# Binding the helical site of a gammaproteobacterial acyltransferase

A phenylalanine stands out from a helix near the N-terminus of this acyltransferase from Gammaproteobacteria, with tyrosines beside it, aliphatic side chains before it and basic ones beyond. That stretch was the site for a 73-residue minibinder. All structures and binding effects here were model predictions, and experiments might disagree.

Target: MVTLNQLIHKIYLYFLMKRNPIKFAVVIGVKVGRNCRIIRPNSGTFGSEPYLVDIGDNVTVAKGVEFITHDGSLQLFRAKEPLIELFDKVTIGDNVFVGVNSVLLPGTTIQNNVIVGAGSIVKGILEENSVYAGVPAKYICSLDEFLTRNRSRFSYFRDLNAEDKRKAIIERFIS

Starting binder: EEFSSDFYDEFIRLLEAALEAFEDEEDGDDEDDEEVFKRVLQRVLSKVIESGNAEDKEKARDILRRIMDFPFN

Folding the sequences together gives this model.
Amino acid sequence: MVTLNQLIHKIYLYFLMKRNPIKFAVVIGVKVGRNCRIIRPNSGTFGSEPYLVDIGDNVTVAKGVEFITHDGSLQLFRAKEPLIELFDKVTIGDNVFVGVNSVLLPGTTIQNNVIVGAGSIVKGILEENSVYAGVPAKYICSLDEFLTRNRSRFSYFRDLNAEDKRKAIIERFIS
Amino acid sequence: EEFSSDFYDEFIRLLEAALEAFEDEEDGDDEDDEEVFKRVLQRVLSKVIESGNAEDKEKARDILRRIMDFPFN
């Protein structure tokens, strides 16, 4: 049961989450830099303490990513230590891509120019100019090496309209 | 006055439908999100007032009265 003001605020946040994800993040307390994309967030994306999340410039947060700012597992110890809690920041630098369904654990620091592979569980410091992936996420290669390793797999279709791009993709991979 | 989770859930379904229909009409990007929110909310609430039961109609009217001066700050 909620009051009238609480209801309208809840509806407004839902509206922002769907229509303007960046503004949604800022309104709930996340620090977000310029030129970011936050893809289809939900009410849990930025954790229990969104004000502990700091995102730099030119960051893409793919669908299903979760920022975890609070470690609820301390519940197991509260019978003996009823007041303990664990919070920590989750910080992302500039020019970062966080892949689909990744989880960023409390204290995560992702430095500049980092790719996080889809489905990763991230803990600790991810060093700049690198690719990390896995459960737990581990260093895979440098960003330059990633570019070099994958160059033969690239397509160059970004300047095509949707119809021509679809045709080009089908021609390359199916026909 | 208090609002159940069932009312919220049904209202959100109507809001999502309205947002999908409204999506293609927002070619001008200079309108404030708060103003767009008010318009979308009014459309959804008008549908509830038109076809809802007496209790839901009264809830929708309460929301309409409040949204006109709702503090977004």
């Amino acid at each position: 049961m909620v009051t009238l003001n609480q209801l309208i605020h809840k509806i407004y946040l839902y509206f922002l989450m769907k229509r303007n994800p960046i503004k949604f993040a800022v309104v709930i307390g996340v620090k977000v830099g310029r030129n970011c994309r936050i893809i289809r967030p939900n009410s849990g994306t930025f954790g229990s303490e969104p004000y502990l999340v700091d995102i730099g410039d030119n960051v893409t947060v793919a669908k299903g990513v979760e920022f975890i700012t609070h470690d609820g597992s301390l519940q197991l110890f509260r019978a003996k230590e009823p007041l303990i809690e664990l919070f920590d920041k989750v910080t992302i630098g500039d020019n970062v891509f966080v892949g689909v369904n990744s989880v960023l654990l409390p204290g995560t620091t992702i430095q500049n120019n980092v790719i996080v592979g889809a489905g990763s569980i991230v803990k600790g410091i991810l060093e700049e100019n690198s690719v990390y992936a896995g459960v737990p996420a581990k260093y895979i290669c440098s960003l330059d090496e990633f570019l070099t390793r994958n160059r033969s797999r690239f397509s160059y279709f970004r300047d095509l309209n949707a119809e021509d791009k679809r045709k080009a993709i089908i021609e390359r991979f199916i026909s | 006055e208090e609002f159940s989770s069932d009312f919220y859930d049904e209202f959100i379904r109507l809001l999502e439908a309205a947002l999908e229909a409204f999506e293609d009409e927002e070619d001008g990007d200079d309108e404030d999100d708060e103003e767009v929110f008010k318009r979308v909310l009014q459309r959804v609430l008008s549908k509830v007032i038109e076809s809802g039961n007496a209790e839901d109609k009264e809830k929708a009217r309460d929301i309409l009265r409040r949204i006109m001066d709702f503090p977004f700050n």

Every edit was in the binder, and each mutant was built on and compared with the best design so far, called the reference.

## Helices 2 and 3

The Val36Leu/Ile63Asp/Ile67Val mutant, modelled with the target, seemed a much weaker binder. Binder Ile63 had rested against target Leu4, Leu7 and Ile8, whereas Asp only grazed Leu4. Binder Arg66 also lost its hydrogen bond to target Asn5 and its contact with Ile8. Leu36 kept target Phe15 but not Arg19, and Val67 settled against Ile8. A carboxylate facing a greasy patch was the likeliest culprit, though it was not tested alone.

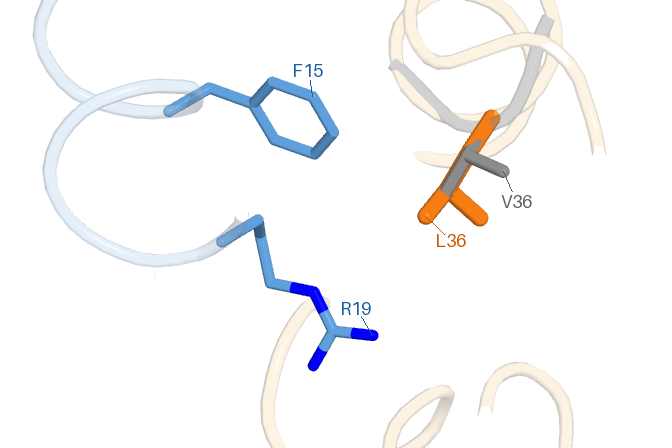
Val36Leu beside target Phe15 and Arg19, with the old side chain gray, the new one orange and target residues blue. In every panel, a dashed line is a polar contact in that particular model; the text goes by what most predictions agree on, which may be fewer bonds.

Predicted affinity following Glu26Gly/Phe37Ala/Arg66Lys fell sharply. The mutant could not be placed reliably, so its contacts were unknown. Binder Phe37 had spanned target Ile8, Ile11, Tyr12 and Phe15, a surface that a methyl group could hardly cover. Arg66 had bonded to target Asn5 and Glu26 had brushed Arg19, so those edits may have contributed.

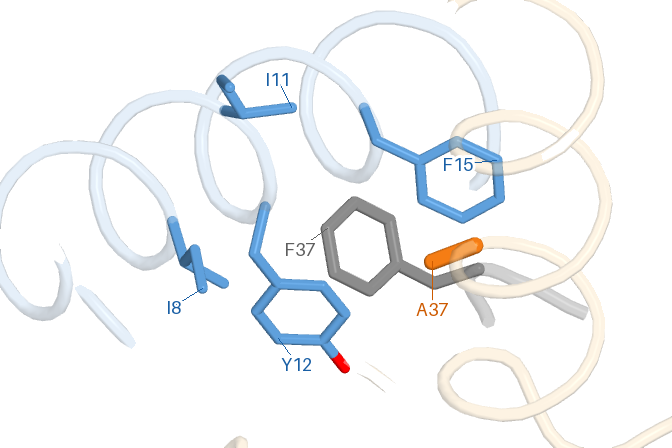
Phe37Ala with target Ile8, Ile11, Tyr12 and Phe15.

## Helix 1 and its neighbors

Ile12Arg/Leu19Tyr hurt predicted binding. Binder Ile12 had leaned on target Tyr14, but Arg found no lasting partner. Leu19 had touched target Phe15 and Lys18, while Tyr kept only Lys18. A new salt bridge from binder Asp27 to target Arg19 apparently did not repay the lost nonpolar contact.

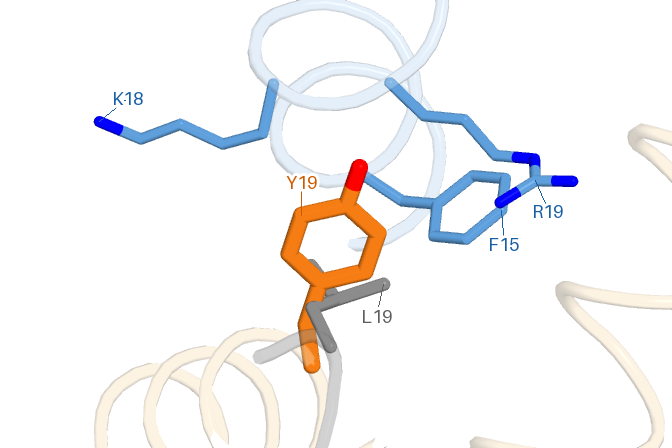
Leu19Tyr with target Phe15, Lys18 and Arg19.

The Glu1His/Glu16Asp/Leu19Met mutant was seemingly a stronger binder in the model and became the reference. Met19 retained target Phe15 and Lys18 and also reached Tyr14, perhaps because an unbranched chain could bend between the rings. Asp16 preserved the hydrogen bond to target Tyr14, and His1, like Glu, only skimmed the target's N-terminus. Met made the visible difference, but the credit belonged to the set.

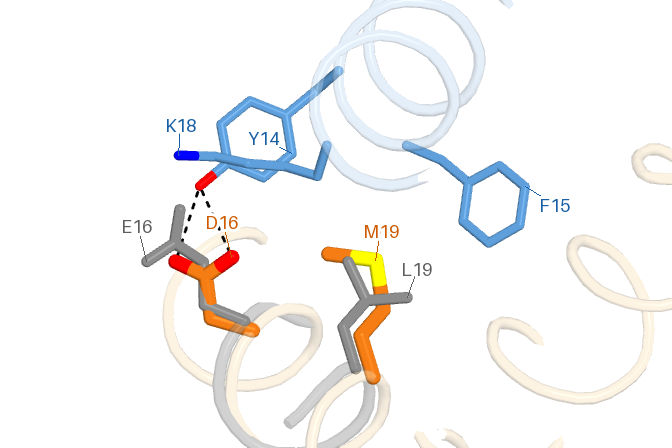
Leu19Met and Glu16Asp with target Tyr14, Phe15 and Lys18.

Computed affinity decreased after Phe11Tyr/Met19Tyr/Val36Trp. Tyr19 again held only target Lys18, giving up Tyr14 and Phe15, which suggested that a rigid ring fitted poorly here. Tyr11 scarcely reached target Ile11, where Phe had sat snugly. Trp36 added contact with target Arg19, as did the binder's nearby loop, without making up the deficit.

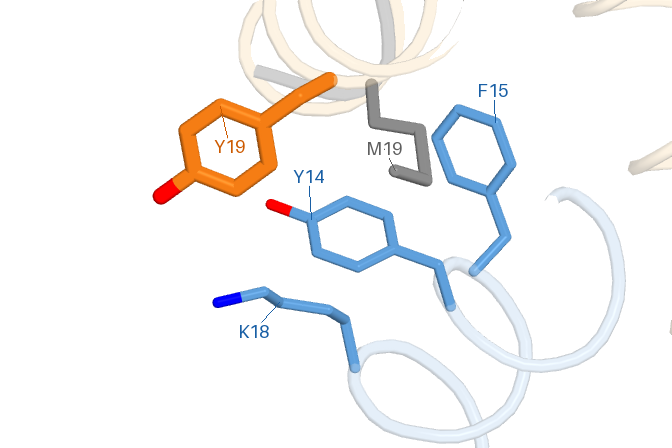
Met19Tyr with target Tyr14, Phe15 and Lys18, the old binder overlaid on the new pose.

## The hydrophobic center and its polar rim

Binding was modelled for Asp6Glu/Val36Leu/Ile63Asp, and it suffered badly. Binder position 6 stayed clear of the target, and Leu36 touched both target Phe15 and Arg19. Asp63 kept target Leu4 but lost Leu7 and Ile8, and binder Arg66 again let go of Asn5 and Ile8. The repeat pointed toward Asp63, which would be costly to strip of water against hydrocarbon.

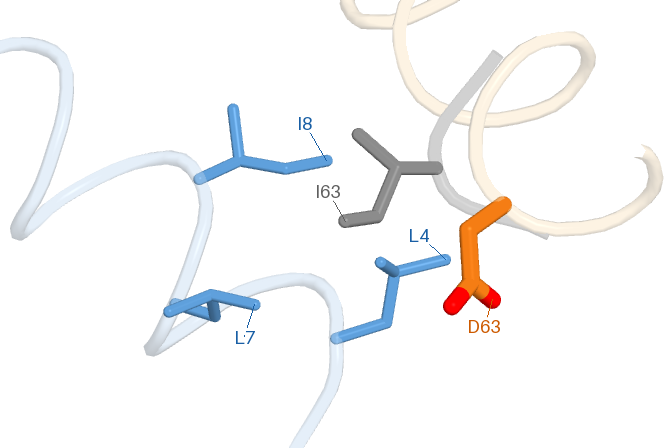
Ile63Asp with target Leu4, Leu7 and Ile8.

The Val36Gln/Phe37Val/Ile63Leu mutant was predicted to bind far more weakly. No trustworthy pose emerged. The edits shrank the side chain covering target Ile11, Tyr12 and Phe15, put an amide beside Phe15 and reshaped the contact with Leu4, Leu7 and Ile8. Val was plausibly too short for position 37, but the effects could not be separated.

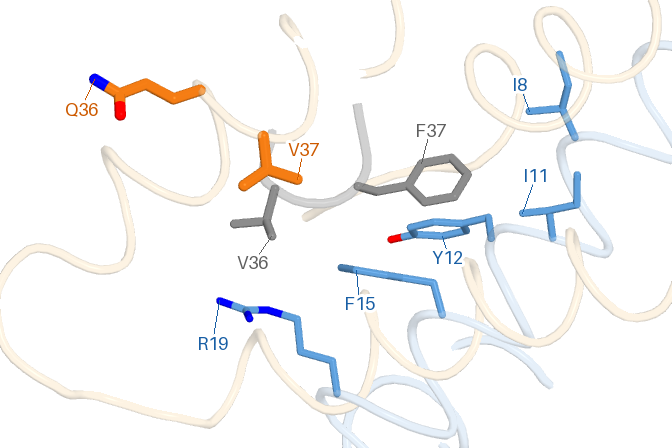
Phe37Val and Val36Gln overlaid on the earlier pose, with target Ile8, Ile11, Tyr12, Phe15 and Arg19.

Expected affinity following Asp16Val/Glu34Ile dropped steeply. Both new side chains still lay against their target tyrosines, but Val16 could not hydrogen-bond to Tyr14, and Ile34 lost both the hydrogen bond to Tyr12 and the salt bridge to Lys23. Nonpolar contact alone seemed insufficient at this rim, where the tyrosine hydroxyls offered polar partners.

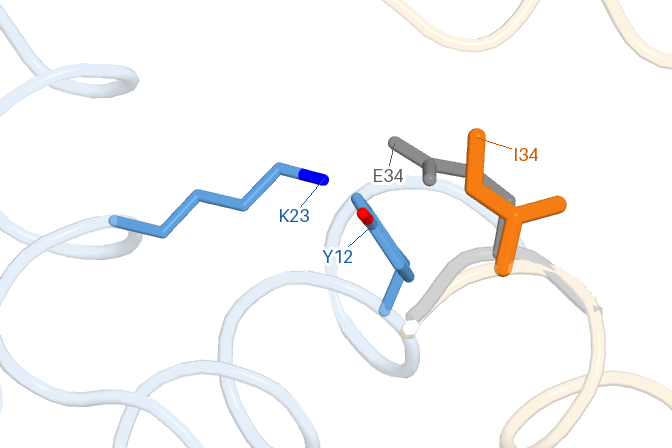
Glu34Ile with target Tyr12 and Lys23.

Asp33Pro/Phe37Lys/Arg66Gln severely hurt computed binding. The model found no convincing arrangement. Binder Asp33 had touched target Leu16, hydrogen-bonded to Asn20 and paired with Lys23, and Pro had no polar side chain to offer. Lys37 brought a charge to the hydrophobic center, while Gln66 shortened the side chain that had reached target Asn5. Any of these could have mattered.

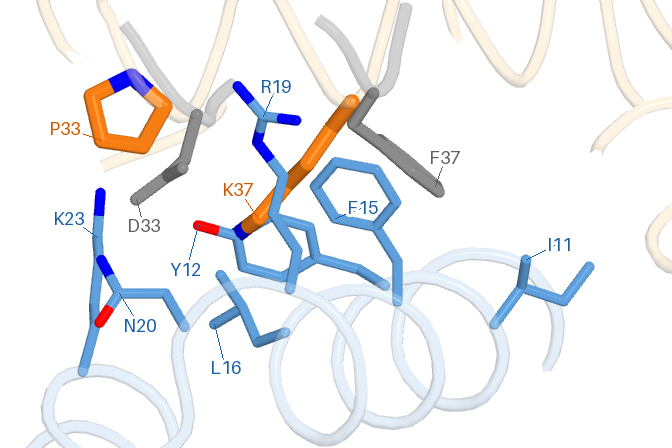
Phe37Lys and Asp33Pro overlaid on the earlier pose, with target Ile11, Tyr12, Phe15, Leu16, Arg19, Asn20 and Lys23.

In the modelled complex, Phe11Ile/Ile63Asp looked much weaker. The binder's new Ile11 still met target Ile11, but Asp63 made only glancing contact with target Leu4. Binder Arg66 once more lost target Asn5 and Ile8, and Phe70 slipped off His9. Seeing the same disruption with different accompanying edits strengthened the case against Asp63.

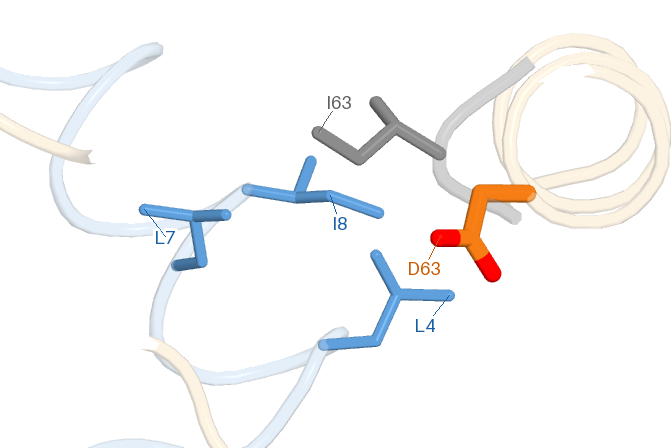
Ile63Asp with target Leu4, Leu7 and Ile8.

Predicted affinity was roughly maintained after Ser4Thr/Phe37Leu, and the reference stayed unchanged. Leu37 kept target Tyr12 and Phe15 but released Ile11, which binder Leu41 picked up. Thr4 moved against target Met1, while some packing elsewhere was lost. Position 37 therefore seemed to need hydrophobic reach more than an aromatic ring, at least alongside Thr4.

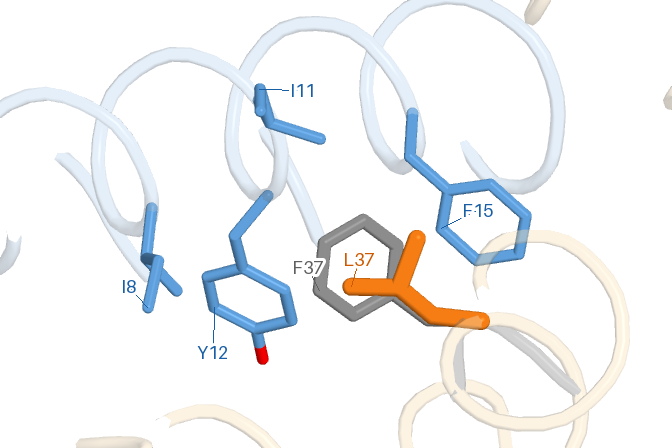
Phe37Leu with target Ile8, Ile11, Tyr12 and Phe15.

## Loops, termini and the edge of helix 2

Glu2Leu/Phe70Arg was evaluated and hurt predicted binding. Binder Phe70 had covered target Asn5, Ile8 and His9, whereas Arg offered only a hydrogen bond to Asn5. At position 2, contact shifted from target Met1 to Leu4 and Leu7, and binder Phe3 lost its backbone hydrogen bond to target Val2. Either end of the binder could have caused the decline.

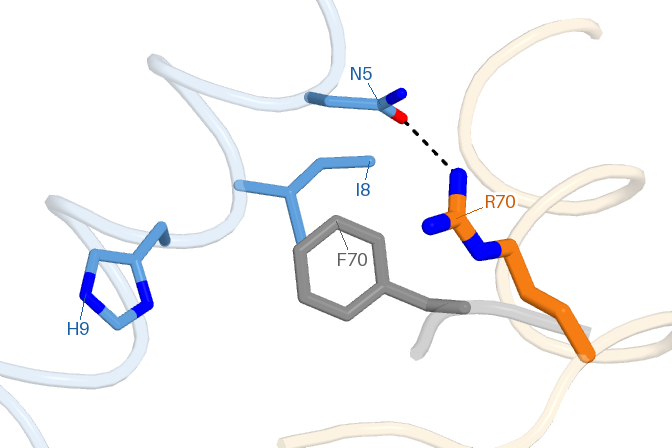
Phe70Arg with target Asn5, Ile8 and His9.

The Asp30Arg/Phe70Trp mutant appeared stronger in the model and became the reference. Trp70 covered the same target Asn5, Ile8 and His9 with a broader ring. Binder Asp30 had lacked a steady partner, but Arg lay against target Arg19 and hydrogen-bonded to its backbone despite their like charges. Binder Glu26 gained a salt bridge to that arginine, possibly easing the repulsion, and Glu31 gained a backbone hydrogen bond to it. Binder Met19 lost target Tyr14. Neither edit was tested alone.

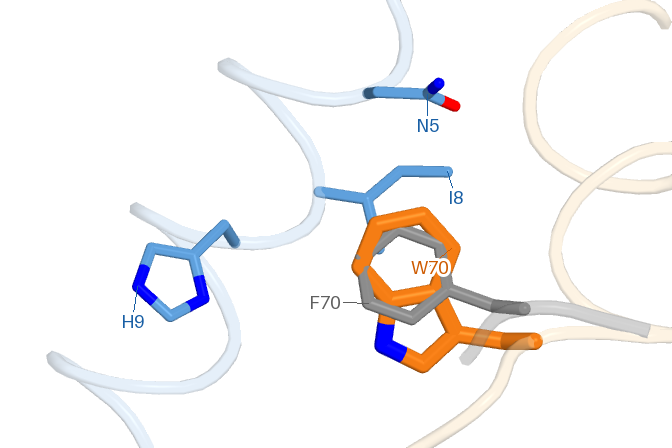
Phe70Trp with target Asn5, Ile8 and His9.

Modelled affinity following Phe3Leu/Phe22Leu/Arg30Glu decreased. Binder Phe3 had stretched along target Val2, Thr3, Leu4 and Leu7, with a backbone hydrogen bond to Val2. Leu kept only Leu7. Glu30 failed to engage target Arg19 despite its complementary charge, binder Glu31 lost its bond there, and Leu22 lost a faint contact. Both ends of the interface seemed to loosen.

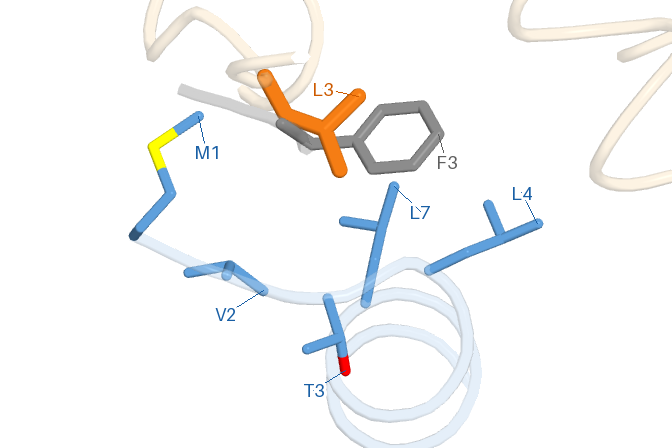
Phe3Leu with target Met1, Val2, Thr3, Leu4 and Leu7.

His1Asn/Phe11His greatly hurt predicted binding. Asn1 gained a backbone hydrogen bond to target Leu4, but the more polar His11 made no stable contact where Phe had met target Ile11. Binder Phe3 also lost target Thr3, and Glu26 lost its salt bridge to Arg19. Polarity at position 11 was a plausible cause, although the contacts did not fully explain so large a drop.

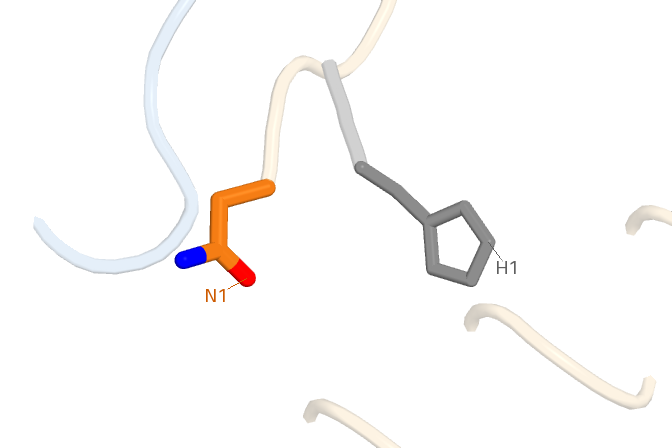
His1Asn, with no target residue near enough to be drawn.

The Glu31Asp/Leu41Phe mutant was seemingly a weaker binder when modelled. Asp31 kept the backbone hydrogen bond to target Arg19, and Phe41 pressed on target Ile11, which Leu had only brushed. Binder Ile63, however, lost target Leu7. The larger ring may have crowded the interface, but the contacts left the cause unclear.

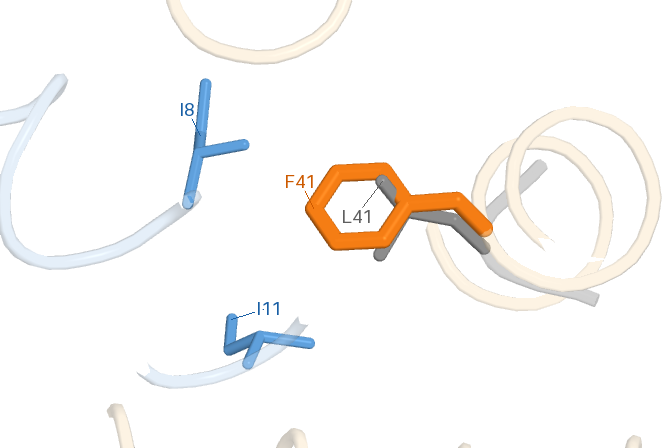
Leu41Phe with target Ile8 and Ile11.

## The interface as a whole

The best design carried Glu1His/Glu16Asp/Leu19Met/Asp30Arg/Phe70Trp. It was predicted to bind far better than the start, with a confidently modelled interface.

Final binder: HEFSSDFYDEFIRLLDAAMEAFEDEEDGDREDDEEVFKRVLQRVLSKVIESGNAEDKEKARDILRRIMDWPFN

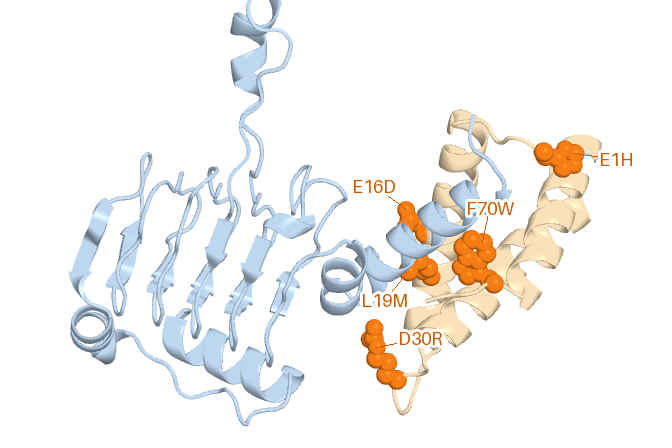
The final complex, with the target pale blue, the binder pale orange and side chains that differ from the start as orange spheres.

The predictions favored continuous hydrophobic cover along the target helix, though every lesson came from combined edits. On the binder, that meant Phe3 and Ile63 around target Leu4 and Leu7, Phe11 against Ile11, and Phe or Leu at 37 against Tyr12 and Phe15. Flexible Met suited position 19 beside target Phe15 and Lys18, and an aromatic suited position 70 over Asn5, Ile8 and His9.

At the rim, they favored binder carboxylates at 16, 33 and 34 for target Tyr14, Asn20, Tyr12 and Lys23, Arg66 for Asn5, and the loop bearing Glu26, Arg30 and Glu31 around Arg19. The binder changes to avoid, by these predictions, were Asp at 63, small or charged residues at 37, Tyr at 19, polar rings at 11, and hydrophobic replacements for the acids at 16 and 34.